Changing side chains on a minibinder for RadC

The target is the DNA repair protein RadC from Erysipelotrichales, possibly a single domain of it.

Target sequence: MIKGLEQSSQPREKALLNGIESLTDEELLALLLRTGNKEQSVLDLSSTILREIQGMSGFHSITFAKLLSFKGINKAKAIGIMAALEFSKRINMHTDMNEIYDNPAKVFYHLENKMSHLSQEHFLIMILDNHNRLIAEKTLFVGSVNMSIVSAREIFREALAFNGVSIICVHNHPSGDAHPSSEDINMTQKLIELGKMMNVDIVDHIIIGRNQYYSFKAERVYSSI

Starting binder: MTDEEILEAAKEALKELYKYPGLTKRQRKQVKKMIEGLDSGFFSAYDAREVYLMVMDRVEVFQ

Modelled complex:
């Protein structure tokens, strides 16, 4: 097979006809790479990269040096990929602060890239104003497999320090399973009651898994597919 | 302190908080519910320590 523009044009034509969202992960990466190498088509190279980094999520921790380690990835291709990742990150940053957080999907998409791949449990609060706009975001606890008990005193101290009116609690499950444990349920029930006393309401508690999240307010798991 | 002593300290702190004129109706209702939660075992001894400290922080602010 002749490598080069011919190999990359099939995903481009598919994107033009059916929309960019119709592409597989391999096809999308192939568009960024443009060409393969002497031994592999651009689609085969894309498949190799994705397999090596364990899927799209591997791009969260990808480095310039790791990209260069693949045959057919020169400095220009590696910088192009790094630039695409940075561009996406900056778009998310510009749209996320001062946004209104009134549903669990917004919380998940705001924090998915930061939290869904973490190897330890992180407990984070989103501190909101009286219009439900995000004014501060703080990771309060990082645990091992045997996570420590979350301190309610620290949660409400931080919320009040930022003049927060309400908060959203968020933590991840490293297993990828967003279903709450009995400990998660018990802690959340207690935090809600304490928030009423402190006049800083817990609007929701979101558990972030892999391609899924749980909302305590809705009492259900959502799949992001 | 024993678990019973921590629970009693938290309840006494909540009773003092209940007297503060700056609490809303909702907060006063919630303080009473918190005392019931300590009596019923909804709040453990560990939770009672957290409640005690949170209440003492707020009492200090009100003074």
């Amino acid at each position: 097979m002749i490598k080069g523009l011919e190999q990359s044009s099939q995903p481009r034509e598919k994107a033009l006809l059916n929309g960019i969202e119709s592409l597989t992960d391999e096809e999308l990466l192939a568009l960024l790479l443009r060409t393969g190498n002497k031994e592999q088509s651009v689609l085969d190279l894309s498949s190799t990269i994705l397999r090596e980094i364990q899927g799209m999520s591997g791009f969260h921790s990808i480095t310039f040096a790791k990209l260069l380690s693949f045959k057919g990835i020169n400095k220009a291709k590696a910088i192009g990929i790094m630039a695409a990742l940075e561009f996406s990150k900056r778009i998310n940053m510009h749209t996320d602060m001062n946004e209104i957080y009134d549903n669990p999907a917004k919380v998940f998409y705001h924090l998915e890239n930061k939290m869904s791949h973490l190897s330890q449990e992180h407990f984070l609060i989103m501190i909101l104003d009286n219009h439900n706009r995000l004014i501060a975001e703080k990771t309060l606890f990082v645990g091992s497999v045997n996570m420590s008990i979350v301190s309610a005193r620290e949660i409400f101290r931080e919320a009040l320090a930022f003049n927060g009116v309400s908060i959203i609690c968020v933590h991840n499950h490293p297993s990828g399973d967003a279903h709450p444990s009995s400990e998660d349920i018990n802690m959340t029930q207690k935090l809600i009651e304490l928030g009423k006393m402190m006049n800083v309401d817990i609007v929701d508690h979101i558990i972030i898994g892999r391609n899924q999240y749980y909302s305590f307010k809705a009492e259900r798991v959502y799949s992001s597919i | 302190m024993t678990d019973e002593e921590i629970l009693e300290a938290a309840k006494e702190a909540l009773k003092e908080l209940y007297k503060y004129p700056g609490l809303t109706k909702r907060q006063r209702k919630q303080v009473k519910k918190m005392i019931e939660g300590l009596d019923s075992g909804f709040f453990s001894a560990y939770d009672a320590r957290e409640v005690y400290l949170m209440v003492m922080d707020r009492v200090e602010v009100f003074q």

All structures and binding effects here are computed estimates that only experiments could confirm.

The first mutant makes the binder replacements L38I and M54V. L38, in helix 2, has no steady contact with the target, while M54, in helix 3, lies against the target's A152, R153, F156, L194 and M198. The mutant is predicted to bind more tightly and becomes the incumbent. I38 stays off the interface, and the smaller V54 keeps methionine's partners. Elsewhere, the binder's R26 gains a hydrogen bond to target N199 and its D57 a salt bridge to target R157, although M34 and E50 lose some contact. A subtle resettling may explain the gain, but neither replacement can be credited alone.

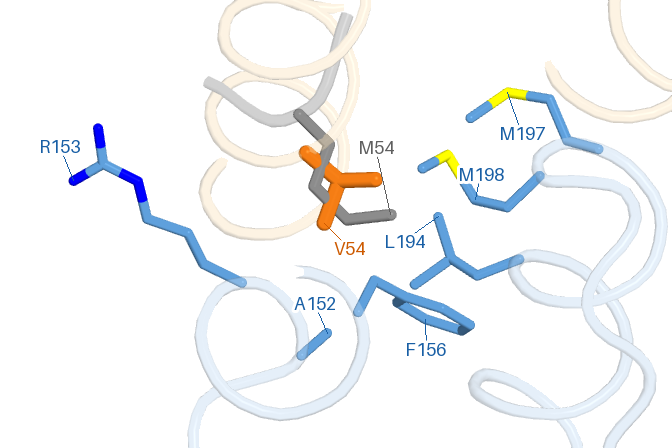
M54V is shown with the old side chain in gray, the new one in orange, and target residues including A152, F156 and L194 in blue. Here and below, any dashes link polar atoms that lie close in one sampled model; the text follows the consensus of the predictions, so the two can differ.

Next come F42Y and E50Y. The binder's loop residue F42 rests against target K190 and forms a backbone hydrogen bond with it, while E50, in helix 3, hydrogen-bonds to target S151 and the backbone of A152. Predicted affinity decreases sharply, and no reliable binding arrangement emerges. A bulky tyrosine probably cannot reproduce the hydrogen bonds of a carboxylate, though the hydroxyl added at position 42 could also contribute.

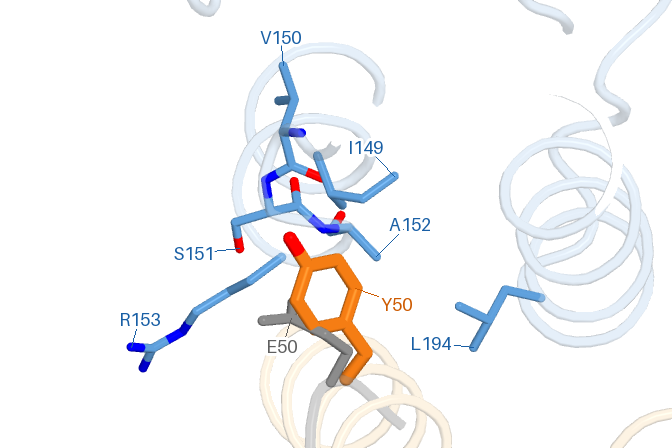
E50Y is overlaid on the earlier design's pose near target S151, A152 and R153.

D47P and L53R both alter helix 3, where D47 forms a salt bridge with target K190 and L53 leans on target R153. The calculation strongly disfavors the pair and cannot place the binder with confidence. Proline removes the negative charge and may distort the helix, while arginine would put a positive charge beside R153.

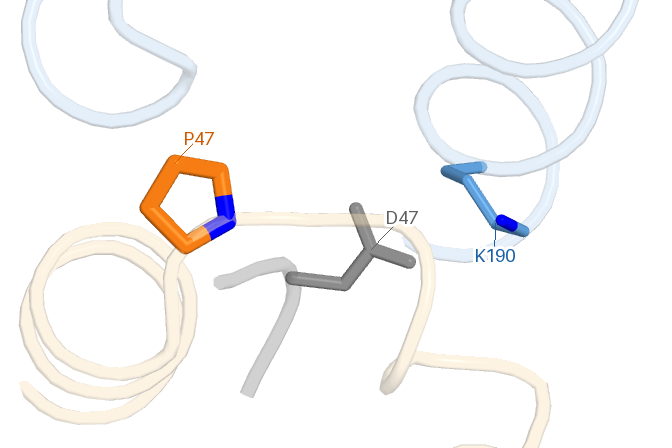
D47P is overlaid on the earlier design's pose beside target K190.

Another mutant combines F43S, at a loop residue touching target K190, with L53M, at the leucine against target R153. It is predicted to bind much more weakly. The binder adopts a different pose, with S43 against target E193 and M53 still at R153. Losing the aromatic ring may unseat the loop, although the methionine's role is not separated out.

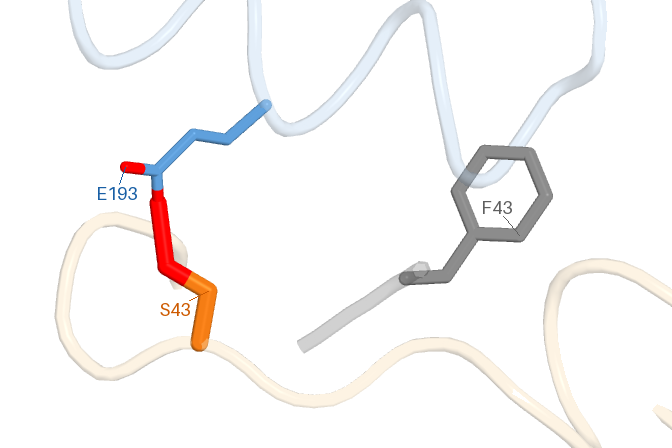
F43S appears beside target E193, with the old binder overlaid on the new pose.

R49K and R58L replace arginines in helix 3. R49 has no lasting target contact, and R58 lies against target M198. Predicted affinity increases, so both replacements pass into the new incumbent. K49 remains uninvolved and L58 keeps the contact with M198, although the binder's V54 loses touch with target F156. Leucine plausibly suits a methionine neighbor better than charged arginine does, but K49 may share the credit.

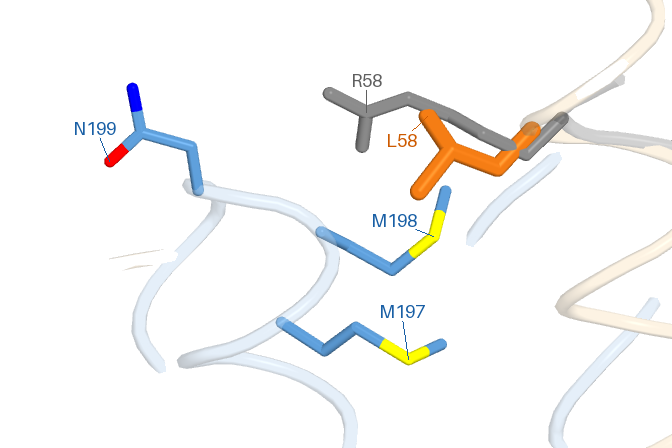
R58L is shown with target M197, M198 and N199.

V51I and V54M enlarge hydrophobic side chains in helix 3, the latter restoring the starting residue. V51 only grazes target L194, while V54 meets target A152, R153, L194 and M198. The calculation favors this mutant, and it takes over as incumbent. I51 now sits against L194, and M54 additionally reaches target F156 and M197. Fuller packing of this hydrophobic patch probably outweighs losses elsewhere, including the hydrogen bond from binder R26 to target N199. Since the opposite change at position 54 was also part of a favored pair, the best residue there may depend on its neighbors.

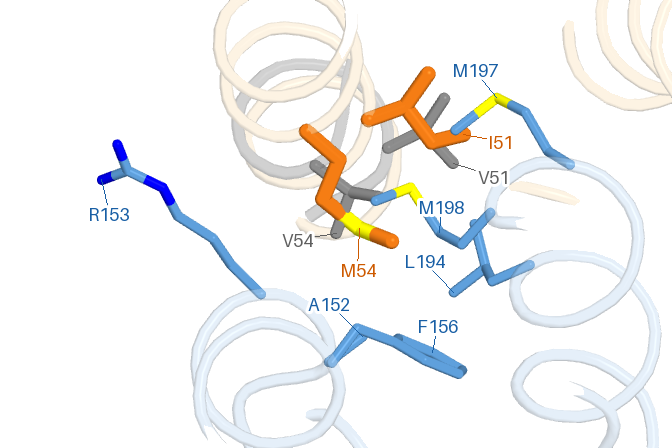
V54M and V51I are shown among target residues including F156, L194, M197 and M198.

R26Y is then paired with L53M. R26, in helix 2, forms a salt bridge with target D201, and L53 touches target R153. Predicted affinity falls steeply. Y26 rests against target K196 instead, M53 stays at R153, and the binder's Q30 loses its hydrogen bonds to target E193. The missing salt bridge may loosen helix 2, but L53M has now appeared in two disfavored mutants and could also be costly.

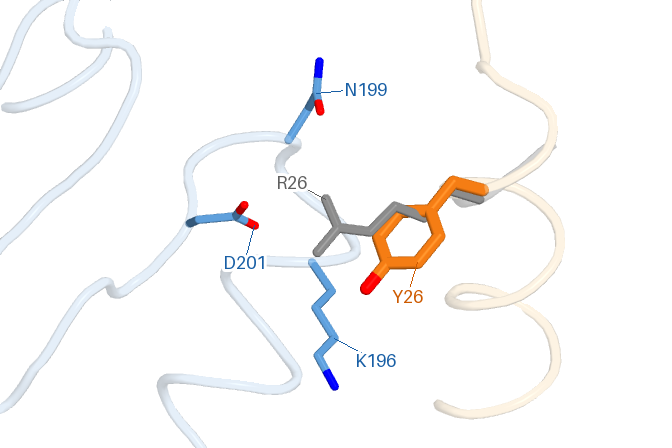
R26Y is shown near target K196, N199 and D201.

L53A and D57N change helix 3 residues that share a partner. L53 lies against target R153, while D57 forms a salt bridge with it and touches target R157. This mutant is predicted to bind more weakly. A53 still reaches R153, but neutral N57 holds no steady contact. The binder's E50 picks up a salt bridge to R153, which may soften the loss of charge and of leucine's bulk.

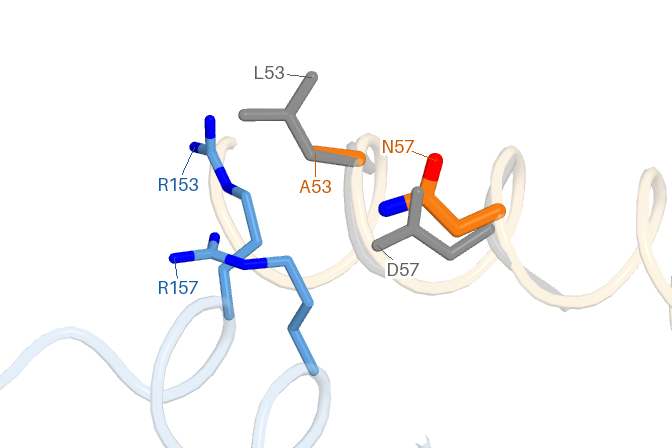
L53A and D57N are shown with target R153 and R157.

With F42D and M54L, the changes fall on the loop phenylalanine touching target Q189 and K190 and on the methionine spanning the hydrophobic patch. The result is strongly disfavored by the calculation. The pose shifts, D42 ends up against target M197, and L54 retains only target R153 and L194. Binder R26 also loses its salt bridge to target D201. Replacing a ring with a charge may dislodge the loop, and branched leucine may fit the patch less well.

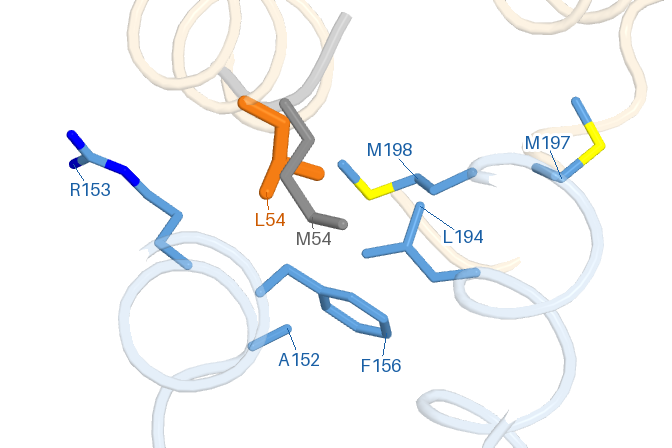
M54L is shown among target residues including R153, F156, L194 and M198.

R26E and D57S alter the binder residues that form salt bridges with target D201 and R153, respectively. A large decrease in predicted affinity follows. Neither new side chain keeps a steady contact. Glutamate would be repelled by D201, and serine lacks the charge to pair with R153, so both are plausible causes.

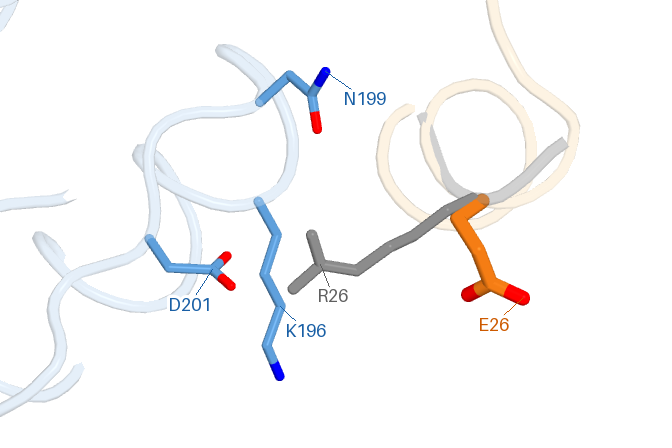
R26E is shown near target K196, N199 and D201.

E50M and D57T remove acidic groups from helix 3. E50 hydrogen-bonds to target S151 and the backbone of A152 and R153, while D57 pairs with the R153 side chain. Binding is predicted to be much weaker. M50 and T57 only brush the target, and the binder's I51 and L53 lose their contacts with L194 and R153. The carboxylates probably help hold this helix close enough for its hydrophobic residues to pack.

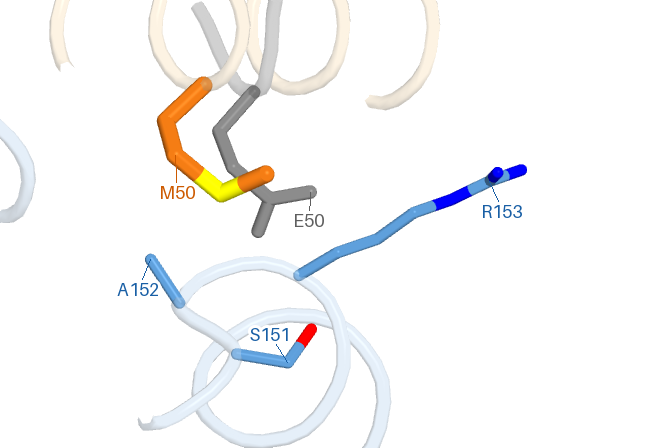
E50M is shown near target S151, A152 and R153.

D47Q, at the salt bridge to target K190, comes with M54V, at the hydrophobic patch. The calculation heavily disfavors them and finds no dependable pose. Because valine at position 54 served in earlier incumbents, the loss of charge at position 47 is the likelier cause, though valine may behave differently beside the binder's I51.

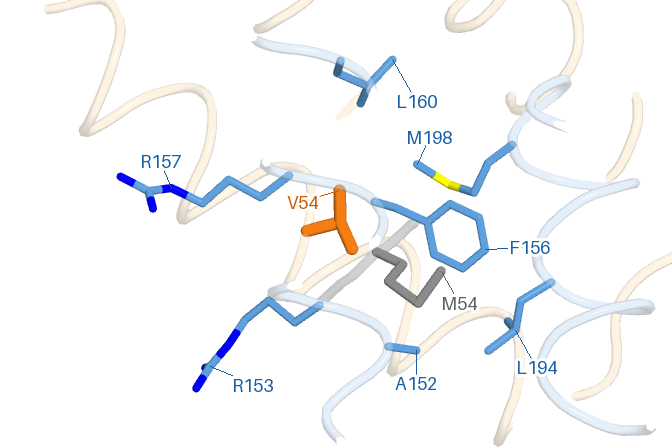
M54V is shown among target residues including F156, L194 and M198.

Q27A and D47E follow. Q27, in helix 2, hydrogen-bonds to the backbone of target M197 and touches N199, while D47 pairs with target K190. Predicted affinity drops greatly, and the binder's placement becomes uncertain. Alanine cannot make that side-chain hydrogen bond. Glutamate keeps the charge but is longer, so geometry may matter at position 47, or Q27A may account for the whole loss.

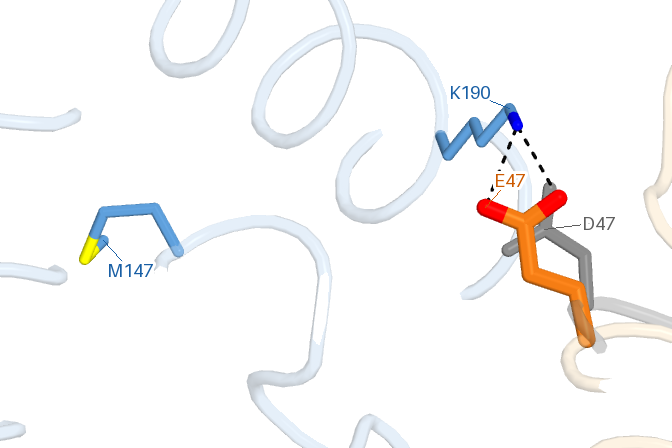
D47E is shown with target M147 and K190.

L17P and M34V change hydrophobic residues in helices 1 and 2. Both touch target M197, and M34 also touches L194. The mutant is predicted to bind far more weakly, with no trustworthy arrangement of the complex. Proline may disrupt helix 1, and valine may be too short to cover the surface that methionine reaches.

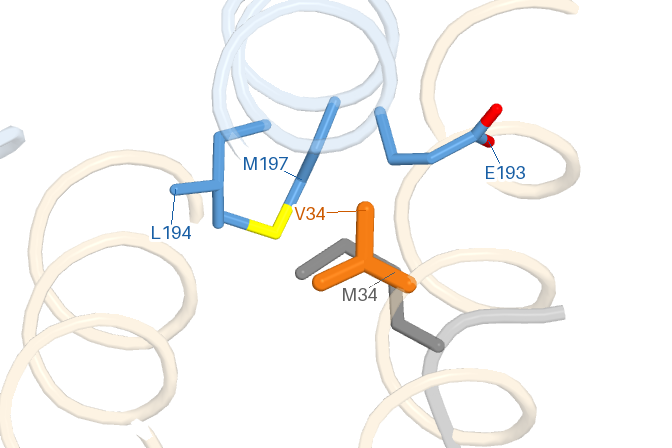
M34V is overlaid on the earlier design's pose near target E193, L194 and M197.

Q30E is combined with D47T. Q30, in helix 2, hydrogen-bonds to both the side chain and backbone of target E193, and D47 bridges to target K190. This pair is strongly disfavored, and again no convincing pose is found. Glutamate would lose the amide's hydrogen-bond donor and face another negative charge, while threonine cannot form the salt bridge.

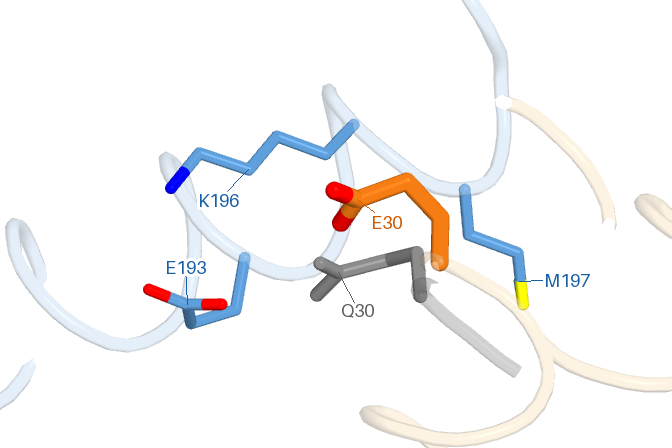
Q30E is overlaid on the earlier design's pose near target E193, K196 and M197.

The best design overall is the incumbent carrying L38I, R49K, V51I and R58L, with methionine back at position 54. It has a confidently modelled interface and is predicted to bind much more tightly than the starting binder.

Final binder: MTDEEILEAAKEALKELYKYPGLTKRQRKQVKKMIEGIDSGFFSAYDAKEIYLMVMDLVEVFQ

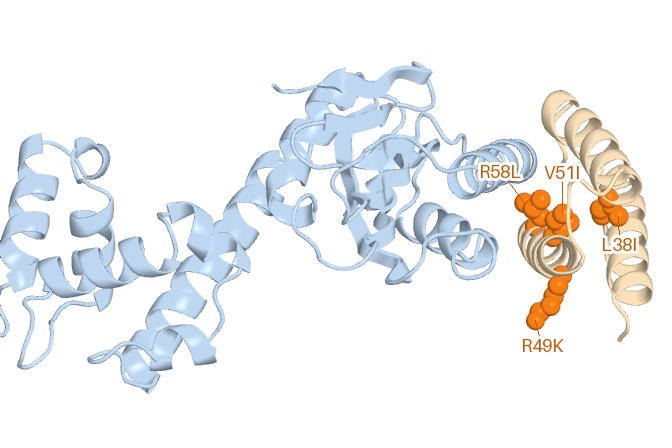
The whole final complex shows the target in pale blue and the binder in pale orange, with orange spheres marking side chains that differ from the start.

The predictions favor a binder that covers the target's F156, L194, M197 and M198 with hydrophobic side chains. Here these are I51, M54 and L58, supported by L17, M34 and V55, although valine at position 54 can also serve in some settings. Around that patch, the favored designs keep matching charges: R26 for target D201, K33 for E193, D47 for K190 and D57 for R153. They also keep hydrogen bonds from E50 to the target's S151 to R153 segment and from Q27 and Q30 to the helix bearing E193 and M197. Aromatic F42 and F43 lie against target K190, and L53 against R153.

The calculations argue against neutralizing or reversing those charges, introducing like charges at the interface, making the loop phenylalanines small or polar, and putting proline in the helices. Every mutant carried two replacements, so these preferences are firmer as a pattern than at any single position.